Side-chain changes in an antibody Fv against a sesame DUF4219 protein

The target is a DUF4219 domain-containing protein from Sesamum, possibly just one domain of it: MATSSIFSAPSPPIFTGDNYHAWSVKMEAYLRGLLLWEAIESDVGAEMPENPTLNQLKVYEEKVSRKYRDLSNLHAAVDETIFTRIMACKTAKQVWDKLKIEF

The starting Fv: VH: EVQLQQSGTVLARPGASVKMSCEASGYTKNSNIFHWLKKRPGQGLEWIGTILPGNGDASYNQRFKGKAKLTAVTSTSTAYMELSSLTNEDSAVYYCTRLVISFEIFLWLFYWGQGTTLTVSS VL: DIQMTQTTSSLSASLGDRVTISCRASQDIYLMLTWYQQKPDGTVKLLIYYASNRASGVPSRFSGSGSGTDYSLTISNLEQEDVANYFCQQPNVLMWTFGGGTKLEIK

Here is the predicted structure of the unmutated complex.
Amino acid sequence: MATSSIFSAPSPPIFTGDNYHAWSVKMEAYLRGLLLWEAIESDVGAEMPENPTLNQLKVYEEKVSRKYRDLSNLHAAVDETIFTRIMACKTAKQVWDKLKIEF
Amino acid sequence: EVQLQQSGTVLARPGASVKMSCEASGYTKNSNIFHWLKKRPGQGLEWIGTILPGNGDASYNQRFKGKAKLTAVTSTSTAYMELSSLTNEDSAVYYCTRLVISFEIFLWLFYWGQGTTLTVSS
Amino acid sequence: DIQMTQTTSSLSASLGDRVTISCRASQDIYLMLTWYQQKPDGTVKLLIYYASNRASGVPSRFSGSGSGTDYSLTISNLEQEDVANYFCQQPNVLMWTFGGGTKLEIK
């Protein structure tokens, strides 16, 4: 029985400003379950050759897509108050690092 | 920065073939990938295909296979598109675009030519 | 394939107005949305990438917002030079999808 559950992933754990450590452990597990955790730290931009093949372009696009899925999930994983503090961040890594430093 | 200059307006008869060009200037080192798009009034943009001049590969939207042929000349940074067996449905503005990789956003940025208008009339 | 929908095909506003143009995707596109400006002479210019980031040289009166399937372009303090067709795009390397466009006119 095949499903389309990939596009209906469960909601992430919500960070409300309390107990950052517990939230961060749950959020990492959530992203690992979606195969997105590694993309937070990966350096995809430096790998594009001057004359890429179509395959290399597809691989690059997939890597970038995962970074933006991380960002979207992190936006969904904070309440409105916390969101105002991270809304200027452009990458998932910036969001993750900012929350780590501030909490 | 990157500028794309497309060839001029074309008037053609049904059944003819036309070849239009797109010359890039202000060349960047990372990317020499050209995309061709079709825009008809009242309709959305359609992707025709992509050409990678460095290795000569081209990829086509299935709808345009047999209709469009993409080529490129690396030494002049010029991409070409030939449209064959023209019909009224081929009347459109055709855009070329070029891909540039942005370090800041890890994504594709596209720079656009000014468009080439093709009118096919009996 | 992802479909991009702009339900408003044309919009009329006055100088100095604030206007909002909407774009909807057929599925979650995770902030991967680009806005373009097409001037009456046919030239196309990148305005916004990744939903909310202004491209270099774009005036601050242009801003983008949204998430999931729903995205917006806002133009504040409308100027005569803003007369154009505005369309959204879900960027990818091989299969491009665009909204149908929203033509902005000044009354």

The site is mostly helical, running from Leu54 to His75, with loops around Val44, Met48 to Thr53, and Lys90. Antibody residues are marked VH or VL and numbered sequentially along each chain; unmarked residues are the target's. All structures and binding outcomes here are computational estimates, and none has been measured. Each variant is built on and compared with the template, the best design so far.

1. VH Leu107 to Phe and VL Tyr30 to Phe. The leucine grazes Tyr60, and the tyrosine lies against Arg69 and Ser72. Expected affinity is about the same, so the template stays. VH Phe107 reaches Tyr68, while VL Phe30 keeps both contacts, suggesting the hydroxyl adds little here.

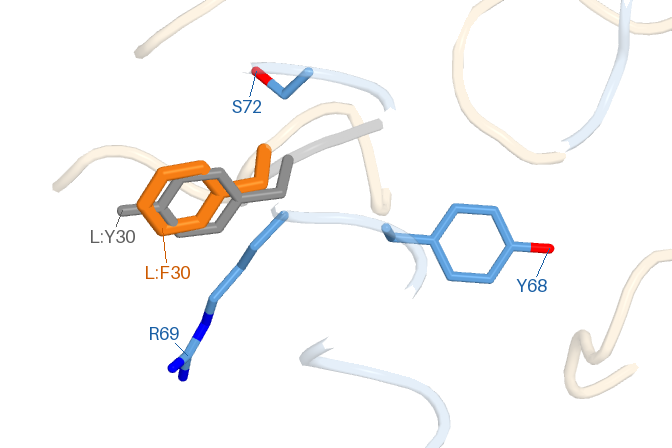
VL Tyr30 to Phe beside Tyr68, Arg69 and Ser72, with the old side chain gray, the new one orange and target residues blue. Each close-up shows one of several predicted models, with close polar atoms joined by dashes; the text follows the consensus of the predictions, so the two can differ.

2. VH Asp57 to Glu, VH Ile105 to Arg and VH Leu107 to Phe. The aspartate has no steady contact, the isoleucine's backbone hydrogen-bonds to Tyr68, and the leucine grazes Tyr60. This variant is more likely to bind, by the model, and becomes the template. VH Glu57 hydrogen-bonds to the Leu54 backbone, VH Arg105 meets Gly45, and VH Phe107 covers Leu57 and Tyr60. VH Ser31 and VH Asn32 also gain bonds to the Pro49 and Glu50 backbone. Glutamate's extra reach may help, but no change is isolated.

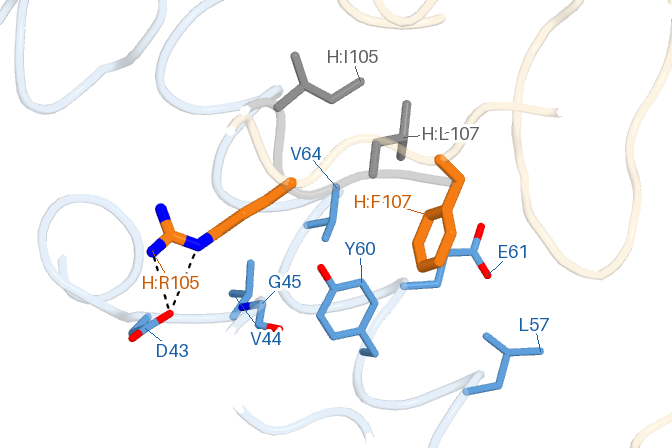
VH Ile105 to Arg and VH Leu107 to Phe, with Val44, Gly45, Leu57 and Tyr60.

3. VH Gly54 to Ser and VH Glu57 to Asp. The glycine skims Asn51, and the glutamate bonds to the Leu54 backbone. The pair is expected to reduce affinity and is dropped. VH Ser54 contacts Asn51, but VH Asp57, probably too short, touches Leu54 without bonding. The bonds to Pro49 and Glu50 also go.

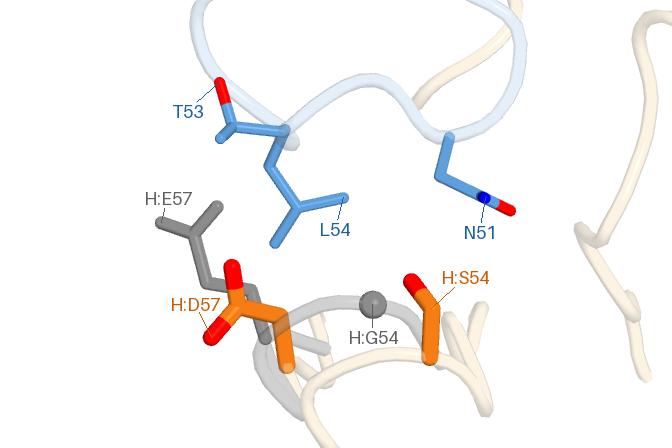
VH Glu57 to Asp and VH Gly54 to Ser, near Asn51, Thr53 and Leu54.

4. VH Ser102 to Thr, VH Glu104 to Gly and VL Tyr30 to Phe. The serine has no lasting contact, the glutamate's backbone bonds to Tyr68, and the tyrosine meets Arg69 and Ser72. The model sees no real difference, and the template stands. Neither new VH residue holds a contact, so that bond seems dispensable. VL Phe30 again matches the tyrosine's packing.

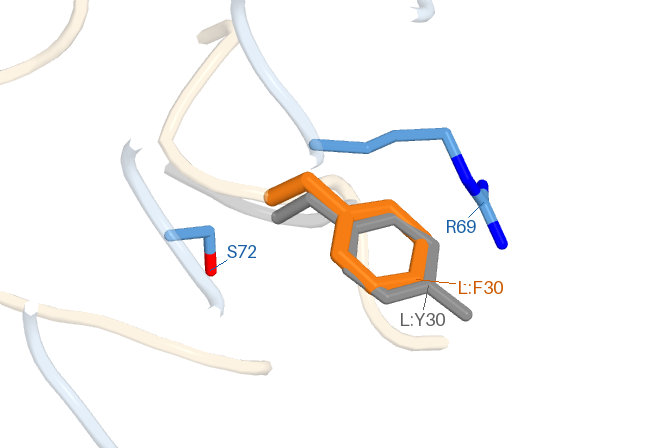
VL Tyr30 to Phe, with Arg69 and Ser72.

5. VH Glu57 to Met, VH Ile101 to Val and VL Tyr49 to Asp. The glutamate holds Leu54, the isoleucine spans Met48 and Tyr60, and the tyrosine brushes Lys90. By the model, binding is less likely, so nothing is kept. The pose shifts, VH Met57 and VL Asp49 lack steady contacts, and VH Val101 reaches only Tyr60. Losing the Leu54 bond and the Met48 packing could both contribute.

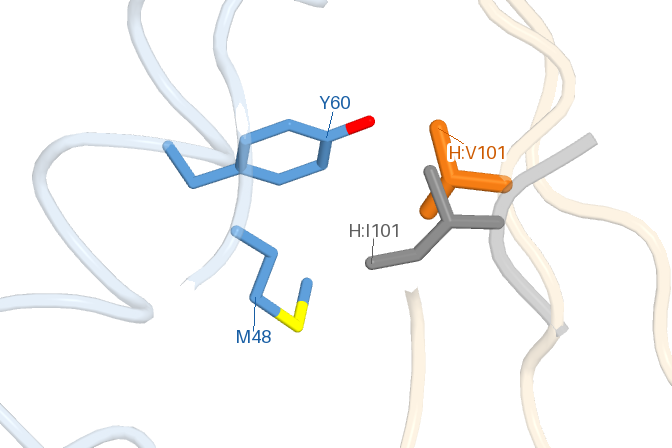
VH Ile101 to Val, with Met48 and Tyr60.

6. VH Gly54 to Glu and VL Tyr50 to Asp. The glycine sits at the edge of Asn51, and the tyrosine rests on Tyr68. Predicted affinity is essentially unchanged, as is the template. VH Glu54 contacts Asn51, and VL Asp50 adds a hydrogen bond to Tyr68. These gains may offset the loss of the Pro49 and Glu50 bonds.

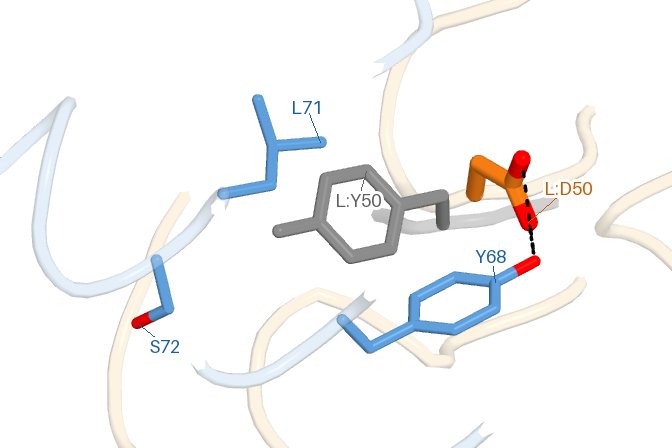
VL Tyr50 to Asp, with Tyr68, Leu71 and Ser72.

7. VH Phe107 to Trp, VL Tyr30 to Arg and VL Leu31 to Asp. The phenylalanine covers Leu57 and Tyr60, the tyrosine Arg69 and Ser72, and the leucine Ser72 and His75. Lower affinity is expected, and the variant is discarded. In a shifted pose, VH Trp107 lies on Tyr68 and VL Asp31 hardly reaches Ser72. VL Arg30 forms a salt bridge with Glu62 but sits near Arg69, where repulsion may cancel the benefit.

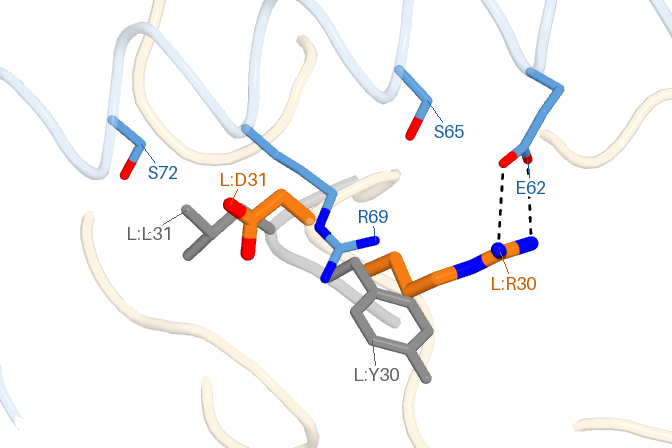
VL Tyr30 to Arg and VL Leu31 to Asp near Glu62, Arg69 and Ser72, with the old binder laid onto the new pose.

8. VH Leu52 to Trp, VH Glu57 to Asn and VL Leu94 to Ile. The VH leucine contacts Thr53 and Leu54, the glutamate bonds to Leu54, and the VL leucine meets Lys58. The model rates this less likely to bind, and it is set aside. The pose moves, and although VL Ile94 contacts Leu54 and Lys58, VH Trp52 only skims the target and VH Asn57 lets go. A looser VH grip around Leu54 is a plausible cause.

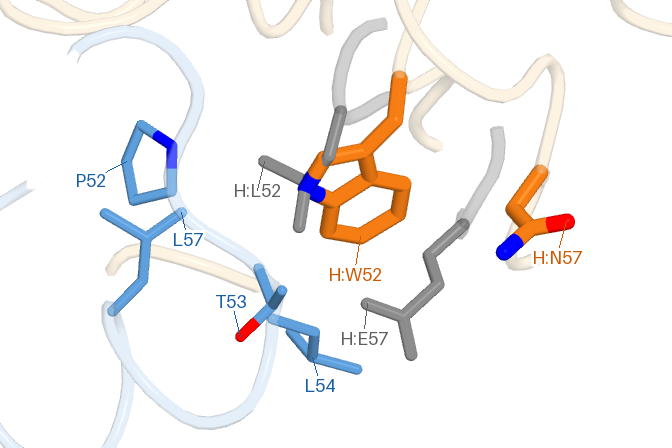
VH Leu52 to Trp and VH Glu57 to Asn, with Pro52, Thr53, Leu54 and Leu57.

9. VH Ser102 to Thr, VL Asn53 to Arg and VL Arg54 to Leu. Only the asparagine touches the target, lightly, at Lys90. These changes are expected to enhance affinity, and all enter the template. VL Arg53 hydrogen-bonds to the Lys90 backbone, and VL Tyr30 gains a bond to Arg69. Arginine is a long donor suited to backbone carbonyls, and the other new residues make no steady contact, so it is the likeliest contributor, though not tested alone.

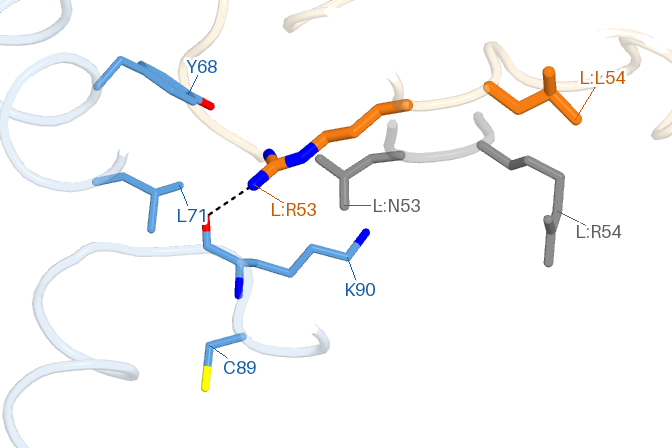
VL Asn53 to Arg and VL Arg54 to Leu, with Tyr68, Leu71, Cys89 and Lys90.

10. VH Ile33 to Arg, VH Leu99 to Val and VL Tyr30 to Phe. The isoleucine sits on Pro52 and Leu57, the leucine grazes Leu57, and the tyrosine now bonds to Arg69. Expected affinity falls sharply, so the template stays. VH Arg33 bonds to the Pro52 backbone and contacts Leu54, while VH Leu52 loses Thr53 and Leu54. VH Val99 falls short of the target, and VL Phe30 cannot keep the Arg69 bond. Putting a charge into a hydrophobic patch may be the main cost.

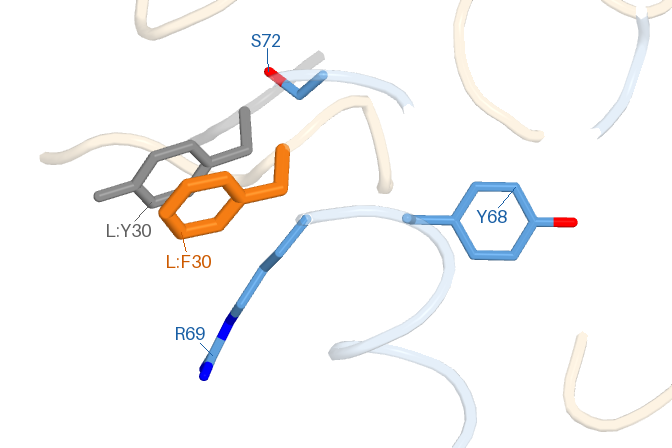
VL Tyr30 to Phe, with Tyr68, Arg69 and Ser72.

11. VL Tyr50 to Trp and VL Pro91 to Asn. The tyrosine now bonds to the Tyr68 and Ser72 backbone and lies against Tyr68 and Leu71; the proline brushes Glu61. Binding becomes less likely, by the model, and neither change is kept. VL Trp50 extends to His75 but lacks those bonds, and VL Asn91 has no steady contact. Replacing proline may also loosen CDR-L3, which loses contacts with Leu54 and Leu57.

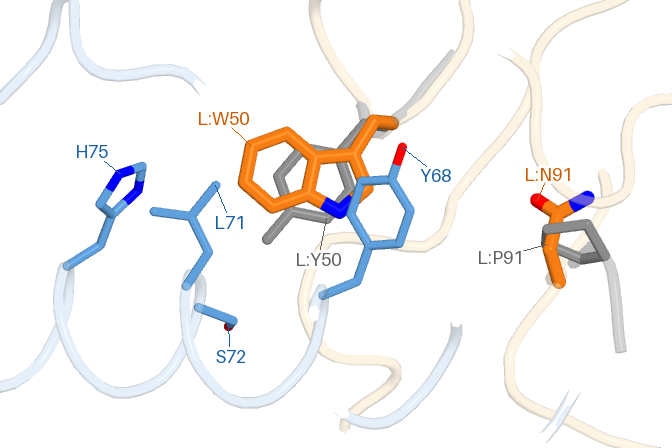
VL Tyr50 to Trp and VL Pro91 to Asn, with Tyr68, Leu71, Ser72 and His75.

12. VH Glu57 to Gln, VH Phe106 to Leu and VH Phe107 to Thr. The glutamate holds Leu54, and the rings meet Tyr68 and Glu61 respectively. The set is expected to reduce affinity and is dropped. VH Gln57 preserves the Leu54 bond, which points toward the lost rings. VH Leu106 contacts Tyr68 and Thr91, but VH Thr107 scarcely reaches Tyr68, and a salt bridge from VH Glu104 to Lys90 disappears.

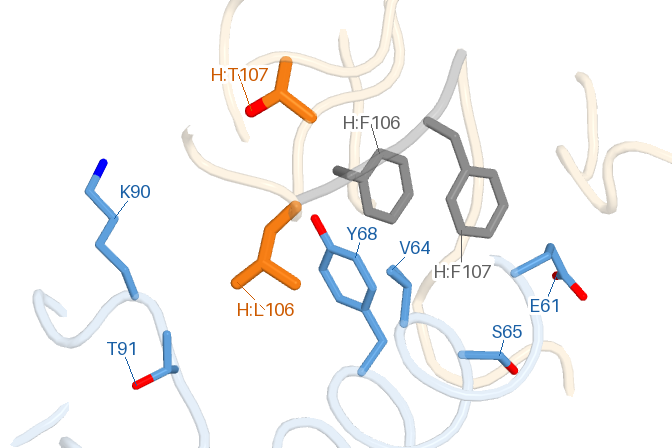
VH Phe106 to Leu and VH Phe107 to Thr, with Glu61, Tyr68, Lys90 and Thr91.

13. VH Ser31 to Asn and VH Phe103 to Val. The serine touches Met48 and Pro52 and bonds to the Pro49 backbone; the phenylalanine has no steady contact. By the model, this variant is more likely to bind, making it the template. VH Asn31 moves to Glu50. VH Val103 nestles against Val44 and Val64, its backbone bonding to Tyr60 and Tyr68. The smaller side chain may let CDR-H3 settle closer, though either change could contribute.

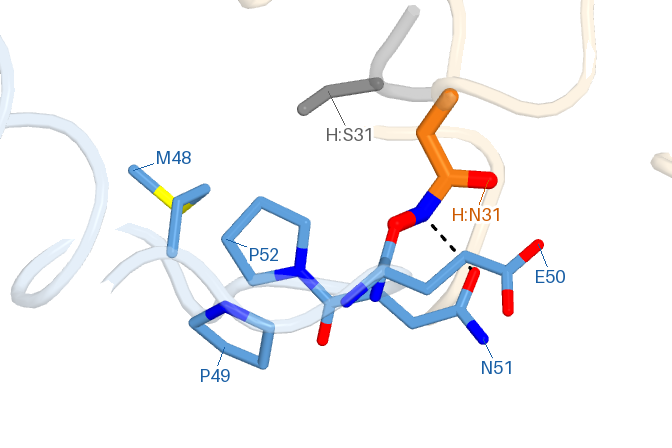
VH Ser31 to Asn, beside the loop from Met48 to Pro52.

14. VH Val103 to Ser, VL Tyr30 to Ser and VL Tyr50 to Pro. The valine sits against Val44 and Val64, VL Tyr30 bonds to Arg69, and VL Tyr50 bonds to the Tyr68 and Ser72 backbone. Weaker binding is predicted, and the template holds. VH Ser103 loses contact, while VL Ser30 and VL Pro50 touch Arg69 and Tyr68 without bonding. VL Arg53 also loses its Lys90 bond, so the cost is probably shared.

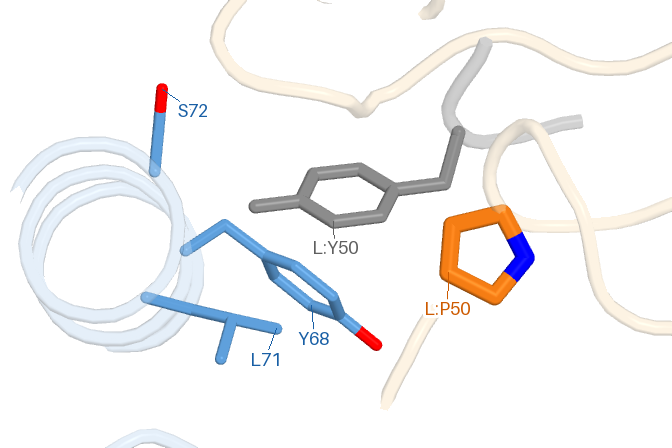
VL Tyr50 to Pro, with Tyr68, Leu71 and Ser72.

15. VH Val103 to Leu, VH Phe107 to Gly and VL Tyr50 to Arg. The valine meets Val44 and Val64, the phenylalanine now spans Glu61, Val64, Ser65 and Tyr68, and the tyrosine holds Tyr68, Leu71 and Ser72. This is far less likely to bind, by the model, and is discarded. VH Leu103 slides to Val44 and Gly45, VH Gly107 has no steady contact, and VL Arg50 keeps only packing on Tyr68. Stripping so much from one helix face likely explains the drop.

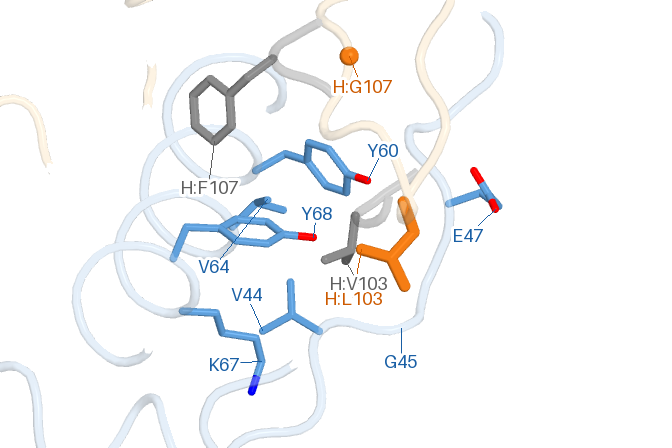
VH Val103 to Leu and VH Phe107 to Gly, with Val44, Gly45, Val64 and Tyr68.

16. VH Gly54 to Lys, VH Val103 to Met and VH Phe107 to Leu. The glycine skims Asn51, while the valine and phenylalanine both engage Val64 and Tyr68. A large reduction in affinity is expected, so the template stays. VH Lys54 contacts Asn51, VH Met103 moves to Ala46, and VH Leu107 keeps only Tyr68. Methionine may be too long for the valine's niche, and leucine too small to replace the ring.

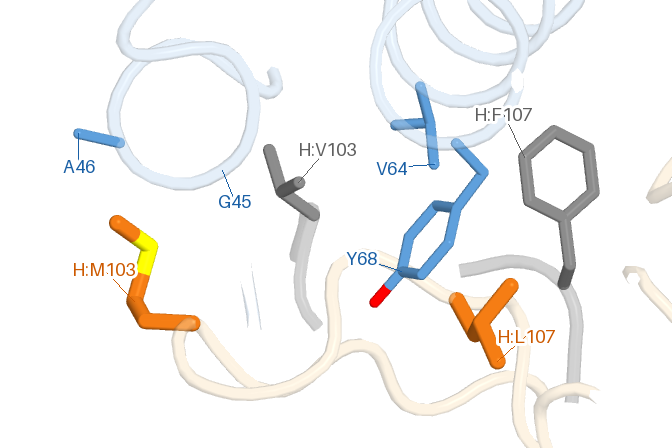
VH Val103 to Met and VH Phe107 to Leu near Ala46, Val64 and Tyr68, with the old binder laid onto the new pose.

The best design is variant 13, which also carries the changes from variants 2 and 9. It is far more likely to bind than the starting Fv, by the model, although its predicted interface is only moderately confident.

Its sequence: VH: EVQLQQSGTVLARPGASVKMSCEASGYTKNNNIFHWLKKRPGQGLEWIGTILPGNGEASYNQRFKGKAKLTAVTSTSTAYMELSSLTNEDSAVYYCTRLVITVERFFWLFYWGQGTTLTVSS VL: DIQMTQTTSSLSASLGDRVTISCRASQDIYLMLTWYQQKPDGTVKLLIYYASRLASGVPSRFSGSGSGTDYSLTISNLEQEDVANYFCQQPNVLMWTFGGGTKLEIK

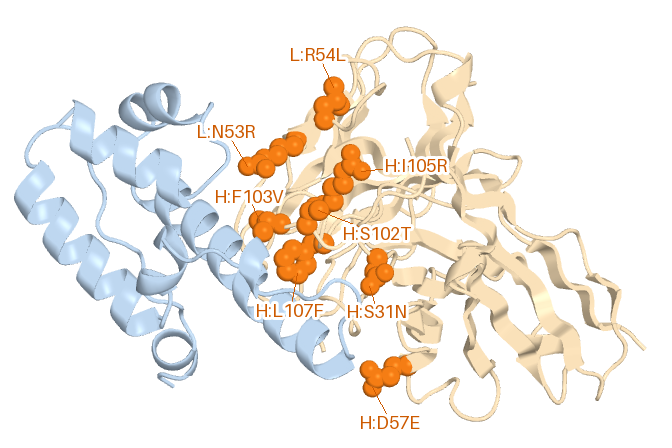
The final complex, with the target pale blue, the binder pale orange and side chains that differ from the start as orange spheres.

Because the changes come in groups, preferences at single positions are inferences. The predictions favor hydrophobic cover from Leu57 to Tyr68: a compact valine at VH 103, phenylalanines at VH 106 and VH 107, and isoleucines at VH 33 and VH 101, with VH Leu52 on neighboring Leu54. Around that core, they favor side chains that reach the target's backbone: VH Glu57 to Leu54, VL Arg53 to Lys90, and VL Tyr50 to Tyr68 and Ser72, although aspartate at VL 50 is tolerated in an earlier template. VL 30 suits an aromatic ring, with tyrosine adding a bond to Arg69.

The predictions argue against shortening VH 57, putting a longer or polar side chain at VH 103, and giving up the phenylalanine at VH 107. They also disfavor tryptophan at VH 52 or VL 50, and arginine in the hydrophobic patch at VH 33 or beside Arg69 at VL 30.